Side-chain replacements in a minibinder against a Pseudomonas CdiI protein

The target was a CdiI immunity protein domain-containing protein from Pseudomonas.

Target sequence: MKTDQYANLSRLLGCYFHQDWTEEFSDSNHVFEEIVKCEPLSCLRDSVKEIEHLLSQPMTETDYSEIMTTTLGCYFEPSSEHTHYSDWLSKMAIYFTSQQ

Starting minibinder sequence: SERAVRRIQSVLERATRALREAGSPEHRRAAEIAAALLGMLDGGAPVRDVIRVHNEPDVRAFLERVAEESNLEIPNLYWQLARLLEKEERRLQ

All structures and binding outcomes here were computational estimates, and none was measured.

1. The first variant changed binder glutamine 80 to threonine, in helix 5, where the glutamine had rested against target His18. Predicted binding was improved, and this variant became the incumbent. Thr80 kept the His18 contact, packed against target Cys15 and hydrogen-bonded to the backbone of target Gly14, while binder Leu72 gained a contact with target Thr71. A short, branched side chain probably fitted this spot more closely than a long, flexible one.

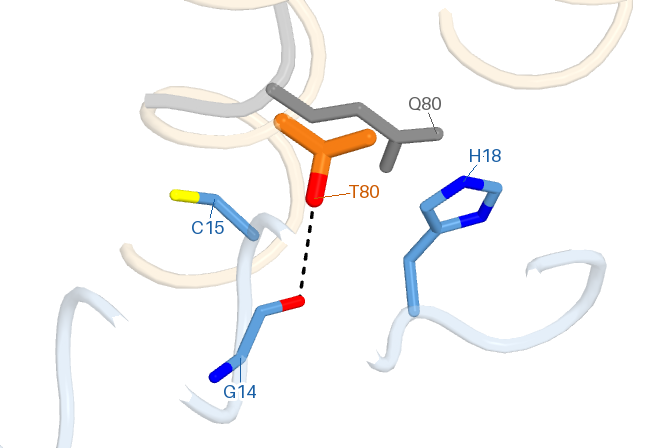
Glutamine 80 to threonine beside target Gly14, Cys15 and His18, with the old side chain gray, the new one orange and target residues blue. The close-ups each come from a single predicted structure, whose polar contacts are dashed; the description keeps to bonds found in a majority of the models.

2. Next came arginine 83 to isoleucine, also in helix 5. The arginine had hydrogen-bonded to the backbone of target Cys15, packed against Cys15 and Tyr16, and formed a salt bridge with Glu24. The replacement was predicted to destabilize the complex severely and was dropped. No reliable binding pose emerged, likely because isoleucine had neither the reach nor the charged, hydrogen-bonding tip those interactions required.

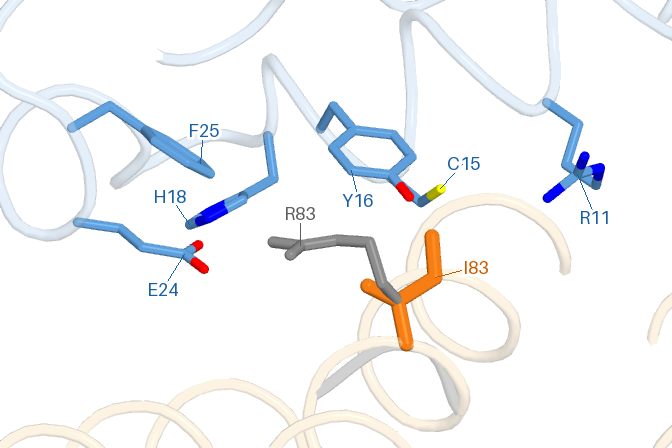
Arginine 83 to isoleucine, overlaid on the incumbent's pose near target Cys15, Tyr16 and Glu24.

3. This variant combined histidine 27 to isoleucine, threonine 80 to valine and leucine 84 to arginine. Binder His27, in helix 2, had no regular partner, Thr80 met target Gly14, Cys15 and His18, and binder Leu84 grazed target Glu24. It underperformed badly in silico and could not be placed with confidence. Valine resembled threonine in shape but lacked its hydroxyl, a possible cost that could not be separated from the other replacements.

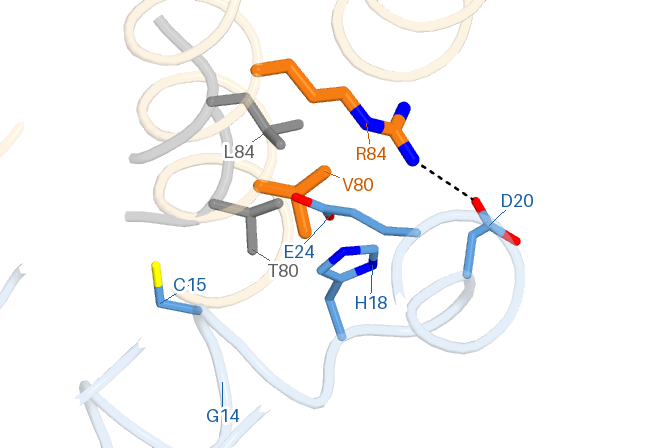
Threonine 80 to valine and leucine 84 to arginine, with target Gly14, Cys15, His18 and Glu24.

4. Arginine 7 to histidine, leucine 72 to phenylalanine and arginine 83 to proline went in together. Binder Arg7, in helix 1, had leaned on target Glu24, binder Leu72 on target Lys2 and Thr71, and Arg83 on target Cys15, Tyr16 and Glu24. Predicted binding was greatly reduced, with no dependable pose. Proline was a reasonable suspect, since it removed the arginine's interactions and could have disrupted helix 5, but it was not tested alone.

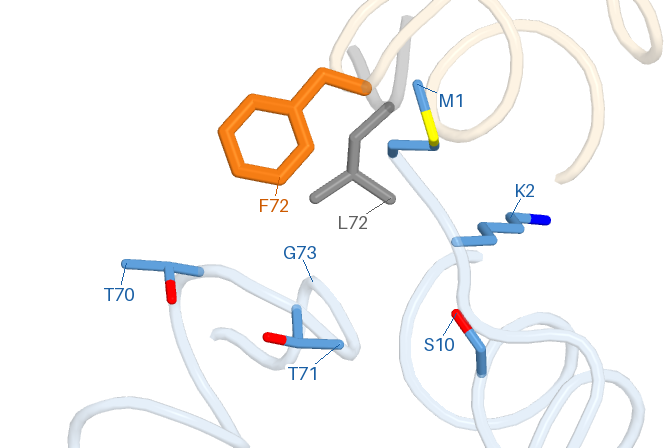
Leucine 72 to phenylalanine, overlaid on the incumbent's pose near target Lys2, Thr70 and Thr71.

5. In helix 1, the replacement was arginine 14 to threonine. The arginine had lain against target Gln19 and formed a salt bridge with Asp20. This was predicted to be very harmful, and the incumbent stayed. The model found no convincing arrangement of the two proteins, suggesting that this version of the binder relied on Arg14 to hold helix 1 against the target loop.

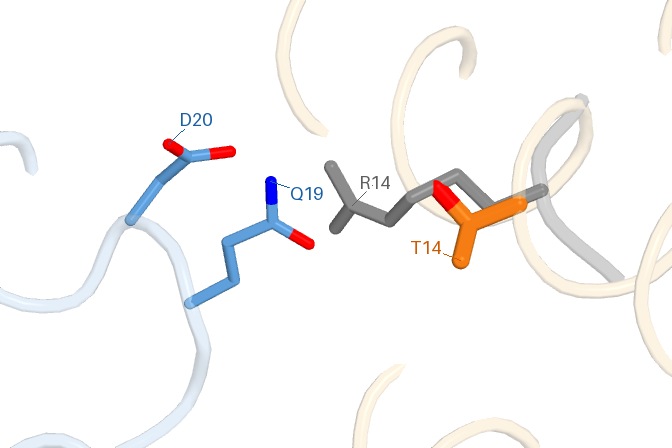
Arginine 14 to threonine beside target Gln19 and Asp20.

6. Another helix 1 variant changed arginine 7 to leucine, where the arginine had packed against target Glu24 without forming a salt bridge. It outperformed the incumbent in silico by a wide margin and took its place, carrying Thr80 along. Leu7 packed against the same glutamate, so the contacts alone did not explain the gain. Possibly a compact hydrophobic group covered the carbon portion of Glu24 better, without the cost of immobilizing and partly burying a long, charged chain.

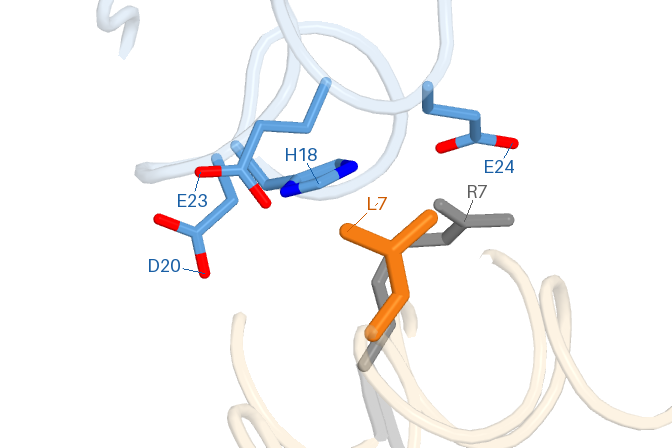
Arginine 7 to leucine among target His18, Asp20, Glu23 and Glu24.

7. Arginine 6 to threonine was combined with leucine 72 to lysine and arginine 90 to glycine. Binder Arg6 and Arg90 had formed salt bridges with target Glu23 and Glu34 respectively, while binder Leu72 skimmed target Ser10, Thr70, Thr71 and Gly73. Predicted binding was reduced, and the set was discarded. None of the new residues held a steady contact. Binder Arg3 picked up Glu23 and binder Lys87 picked up Glu34, but these substitute bridges apparently did not make up for the changes.

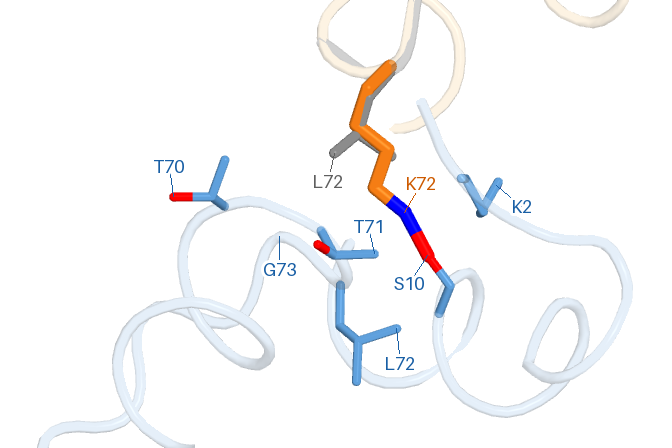
Binder leucine 72 to lysine near target Ser10, Thr70, Thr71 and Gly73.

8. Leucine 84 to histidine altered a helix 5 residue that had only brushed target Glu24. The replacement was predicted to be harmful, so leucine remained. His84 did pack against target His18, showing that a new contact need not be an improvement. The more polar ring may have been costly to bury, or less favorable to the helix.

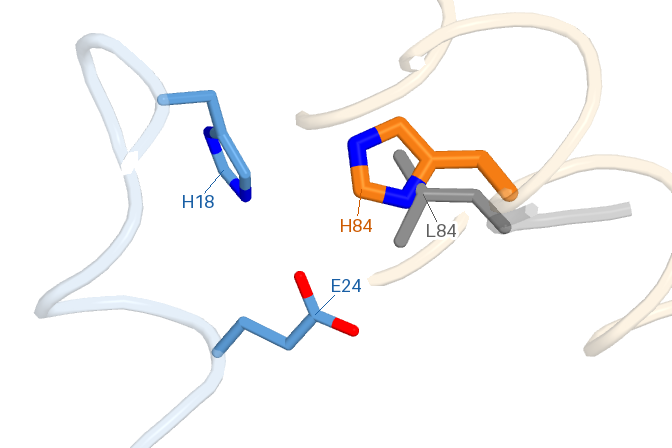
Leucine 84 to histidine beside target His18 and Glu24.

9. This variant carried arginine 3 to asparagine, tryptophan 79 to tyrosine and arginine 83 to valine. Binder Arg3 had lightly touched target Glu23, and binder Trp79 had rested on target Arg11. Arg83 had engaged target Cys15, Tyr16, Glu24 and Phe25. The combination was predicted to destabilize the complex greatly, and its pose was uncertain. Losing Arg83 could have been enough, judging by variant 2, leaving the other replacements' effects unknown.

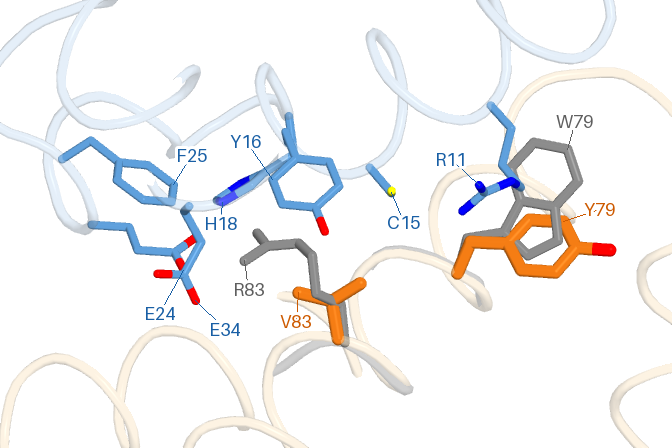
Arginine 83 to valine and tryptophan 79 to tyrosine, overlaid on the incumbent's pose near target Arg11, Cys15, Tyr16 and Glu24.

10. Arginine 14 to tyrosine put an aromatic ring where the binder had contacted target Gln19 and paired with Asp20. Predicted binding fell sharply. The binder shifted to a different pose, Tyr14 found no lasting partner, and binder Ser10 lost its hydrogen bond to Asp20. The bulky, rigid ring may have been hard to accommodate beside this loop.

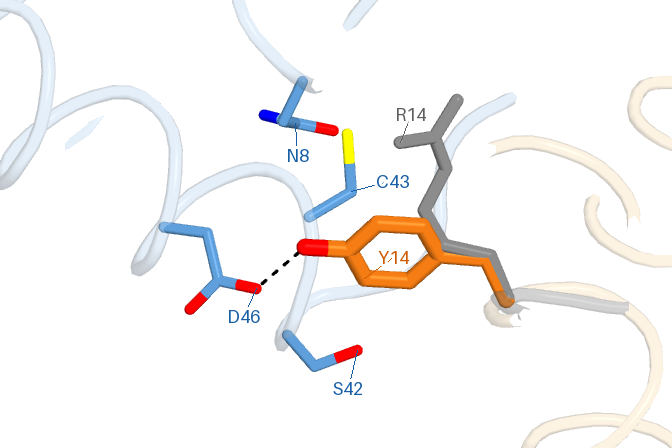
Arginine 14 to tyrosine, with the old binder overlaid on the variant's pose near target Asn8, Ser42, Cys43 and Asp46.

11. Arginine 6 to tyrosine, leucine 84 to serine and lysine 87 to histidine were tried together. Binder Arg6 and Lys87 had made salt bridges to target Glu23 and Glu24 respectively, with Leu84 just reaching the latter. The variant heavily underperformed in silico and gave no trustworthy pose. Removing positive charges opposite this acidic patch was a plausible cause, although no single replacement could be blamed.

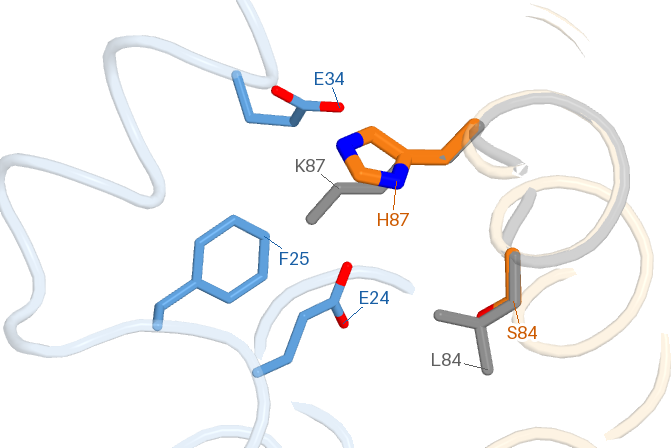
Lysine 87 to histidine and leucine 84 to serine, overlaid on the incumbent's pose near target Glu24, Phe25 and Glu34.

12. Leucine 77 to tyrosine changed a helix 5 residue with no consistent target contact. Predicted binding was essentially unchanged, and the incumbent was retained. Tyr77 made only glancing contact with target Gln19, probably too little to matter.

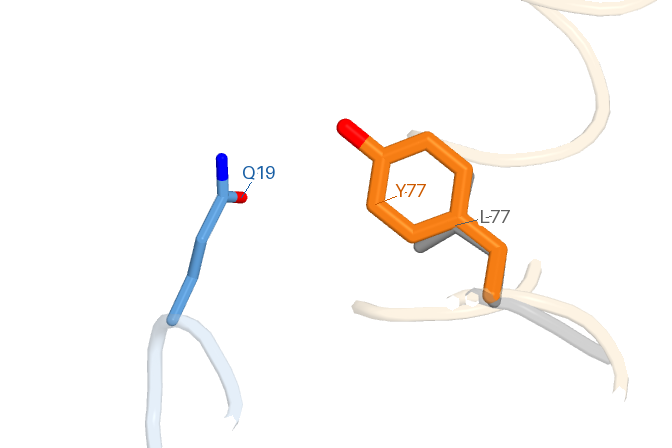
Leucine 77 to tyrosine near target Gln19.

13. Arginine 14 to threonine returned, now in the binder carrying Leu7. As before, the arginine had packed against target Gln19 and bridged to Asp20. This time the replacement was predicted to be harmless, though it was not adopted. Thr14 gave up the salt bridge but packed against Gln19 and hydrogen-bonded to it. The contrast with variant 5 suggested that Leu7 had steadied the modelled interface enough to make that bridge dispensable.

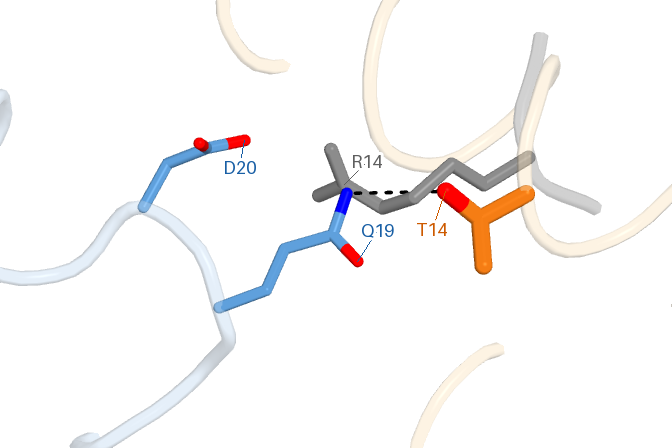
Arginine 14 to threonine, shown with target Gln19 and Asp20.

14. Leucine 7 to arginine was joined by threonine 16 to isoleucine and threonine 80 to arginine. Leu7 had sat against target Glu24 and Thr80 against target Cys15 and His18, while binder Thr16 had no steady partner. The set was predicted to be strongly harmful. Arg7 still met Glu24, and Ile16 stayed unengaged. Arg80 lost Cys15 but packed against and hydrogen-bonded to His18, and bridged to target Asp20. Binder Ser10 lost Asp20, Arg14 lost target Gln19, and Lys87 switched from target Glu24 to Glu34. Undoing Leu7 probably contributed, and Arg80 may have displaced existing interactions.

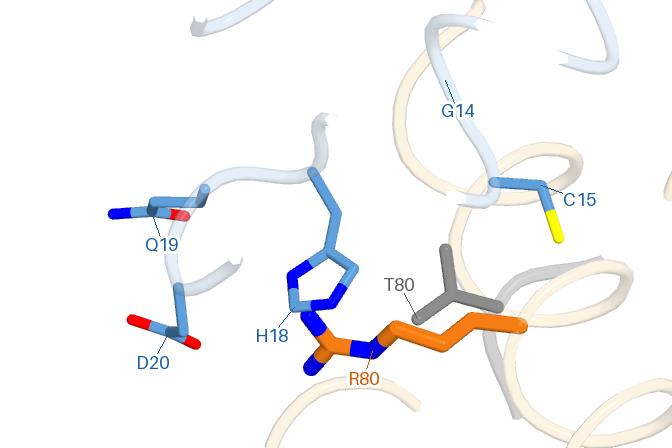
Threonine 80 to arginine among target Cys15, His18, Gln19 and Asp20.

15. Glycine 39 to alanine added a methyl group in binder helix 2, at a position without steady target contact. The variant performed about as well as the incumbent in silico and was not kept. Ala39 was also clear of the target, and alanine's greater preference for helices brought no evident benefit.

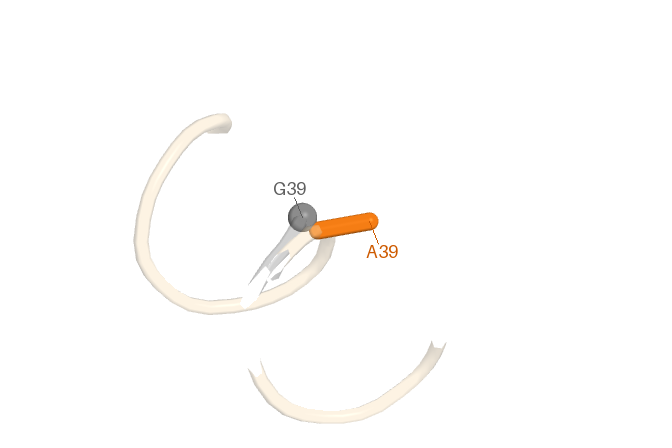
Glycine 39 to alanine, with no target residue close enough to be drawn.

16. This variant combined arginine 3 to glutamate, serine 10 to threonine and threonine 80 to arginine. Binder Arg3 had grazed target Glu23, binder Ser10 had hydrogen-bonded to target Asp20, and Thr80 had packed against target Cys15 and His18. Predicted binding was much reduced. Glu3 and Thr10 only brushed their respective partners. Arg80 again traded Cys15 for polar bonds to His18 and Asp20, and Lys87 again moved from target Glu24 to Glu34. The repeated pattern cast suspicion on Arg80, though repulsion between Glu3 and Glu23 could also have contributed.

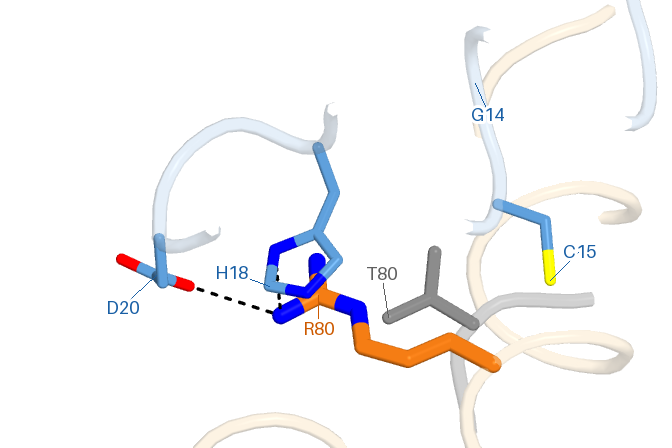
Threonine 80 to arginine beside target Gly14, Cys15, His18 and Asp20.

17. Leucine 7 to lysine placed a positive charge where the leucine had packed against target Glu24. It was predicted to destabilize the complex markedly, and the binder could not be positioned reliably. Together with variant 6, this implied that the site favored hydrophobic packing over a flexible cation, despite its acidic neighbor.

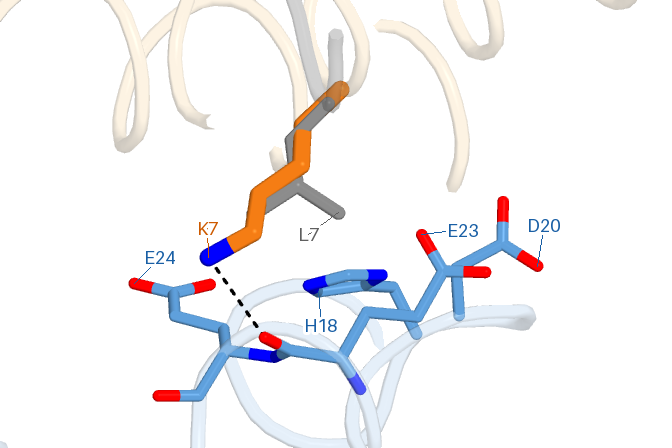
Leucine 7 to lysine among target His18, Asp20, Glu23 and Glu24.

18. Serine 10 to arginine, asparagine 76 to tyrosine and arginine 83 to methionine came as a set. Binder Ser10 had bonded to target Asp20, binder Asn76 had rested on target Gly14, and Arg83 had held target Cys15, Tyr16, Glu24 and Phe25. The variant fell far short of the incumbent in silico, without a credible pose. Methionine offered length but could not reproduce arginine's polar interactions, and the larger residues at 10 and 76 may have added crowding.

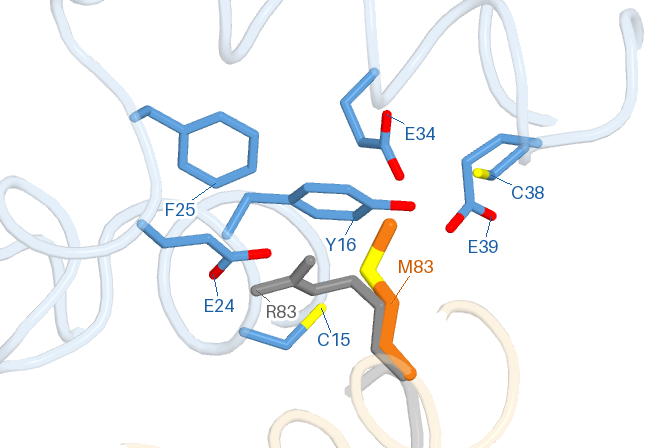
Arginine 83 to methionine, overlaid on the incumbent's pose near target Cys15, Tyr16, Glu24 and Phe25.

19. Leucine 77 to glutamine, tyrosine 78 to leucine and glutamate 86 to arginine all changed helix 5 residues without persistent target contacts. Together they were predicted to be helpful, and the variant became the incumbent. The new residues made no steady contacts either, and binder Ser10 lost its hydrogen bond to target Asp20, so the contacts did not account for the gain. A more positive charge near an acidic surface might have helped, but no replacement was isolated.

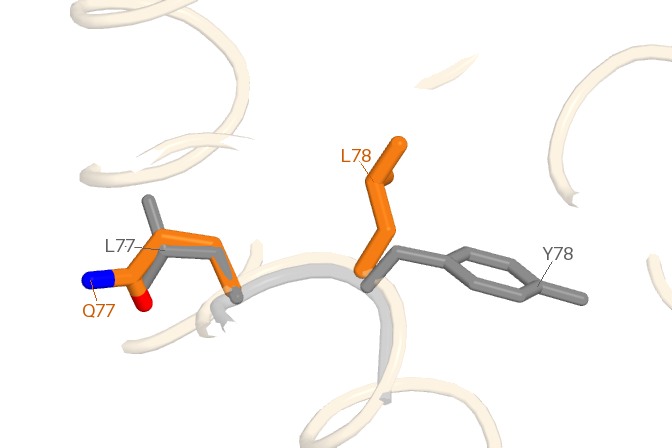
Leucine 77 to glutamine and tyrosine 78 to leucine, with no target residue near enough to be drawn.

The best design overall was variant 19, which carried Leu7, Gln77, Leu78, Thr80 and Arg86. It far outperformed the starting design in silico, and its interface was predicted with confidence.

Final minibinder sequence: SERAVRLIQSVLERATRALREAGSPEHRRAAEIAAALLGMLDGGAPVRDVIRVHNEPDVRAFLERVAEESNLEIPNQLWTLARLLRKEERRLQ

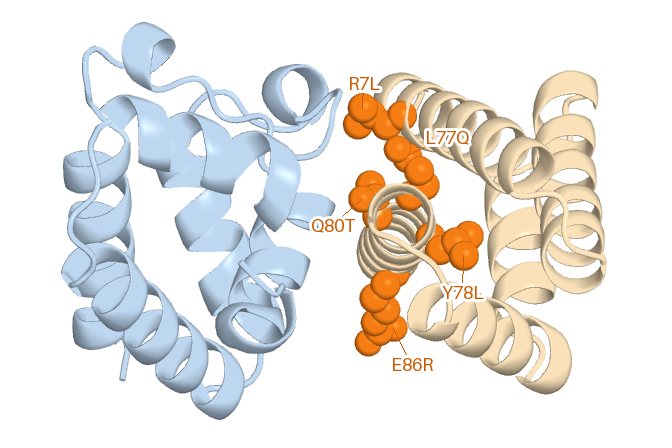
The whole final complex, with the target pale blue, the binder pale orange and side chains that differ from the start as orange spheres.

The predictions favored a binder that brought helices 1 and 5 against the target's stretch from Cys15 to Glu24. Arginine at binder position 83 appeared central, combining a backbone hydrogen bond to Cys15, packing against Cys15 and Tyr16, and a salt bridge to Glu24. Every variant that replaced it fared far worse, although only isoleucine was tested alone. Position 80 did best with a small threonine against target Cys15 and His18, and position 7 with a hydrophobic leucine against target Glu24.

Around that center, the models favored positive side chains facing target acids: binder Arg14 with Asp20, Lys87 with Glu24, and Arg90 with Glu34. The evidence for Lys87 and Arg90 came only from combined replacements, and position 14 also accepted threonine once Leu7 was present. Gln77, Leu78 and Arg86 were favored as a group, without direct contacts.

The choices to avoid, by these predictions, were removing Arg83, placing lysine or arginine at 7, tyrosine at 14 or histidine at 84, and probably placing arginine at 80. Positive charge suited this target where it could reach an acid without giving up the close packing at binder positions 7 and 80.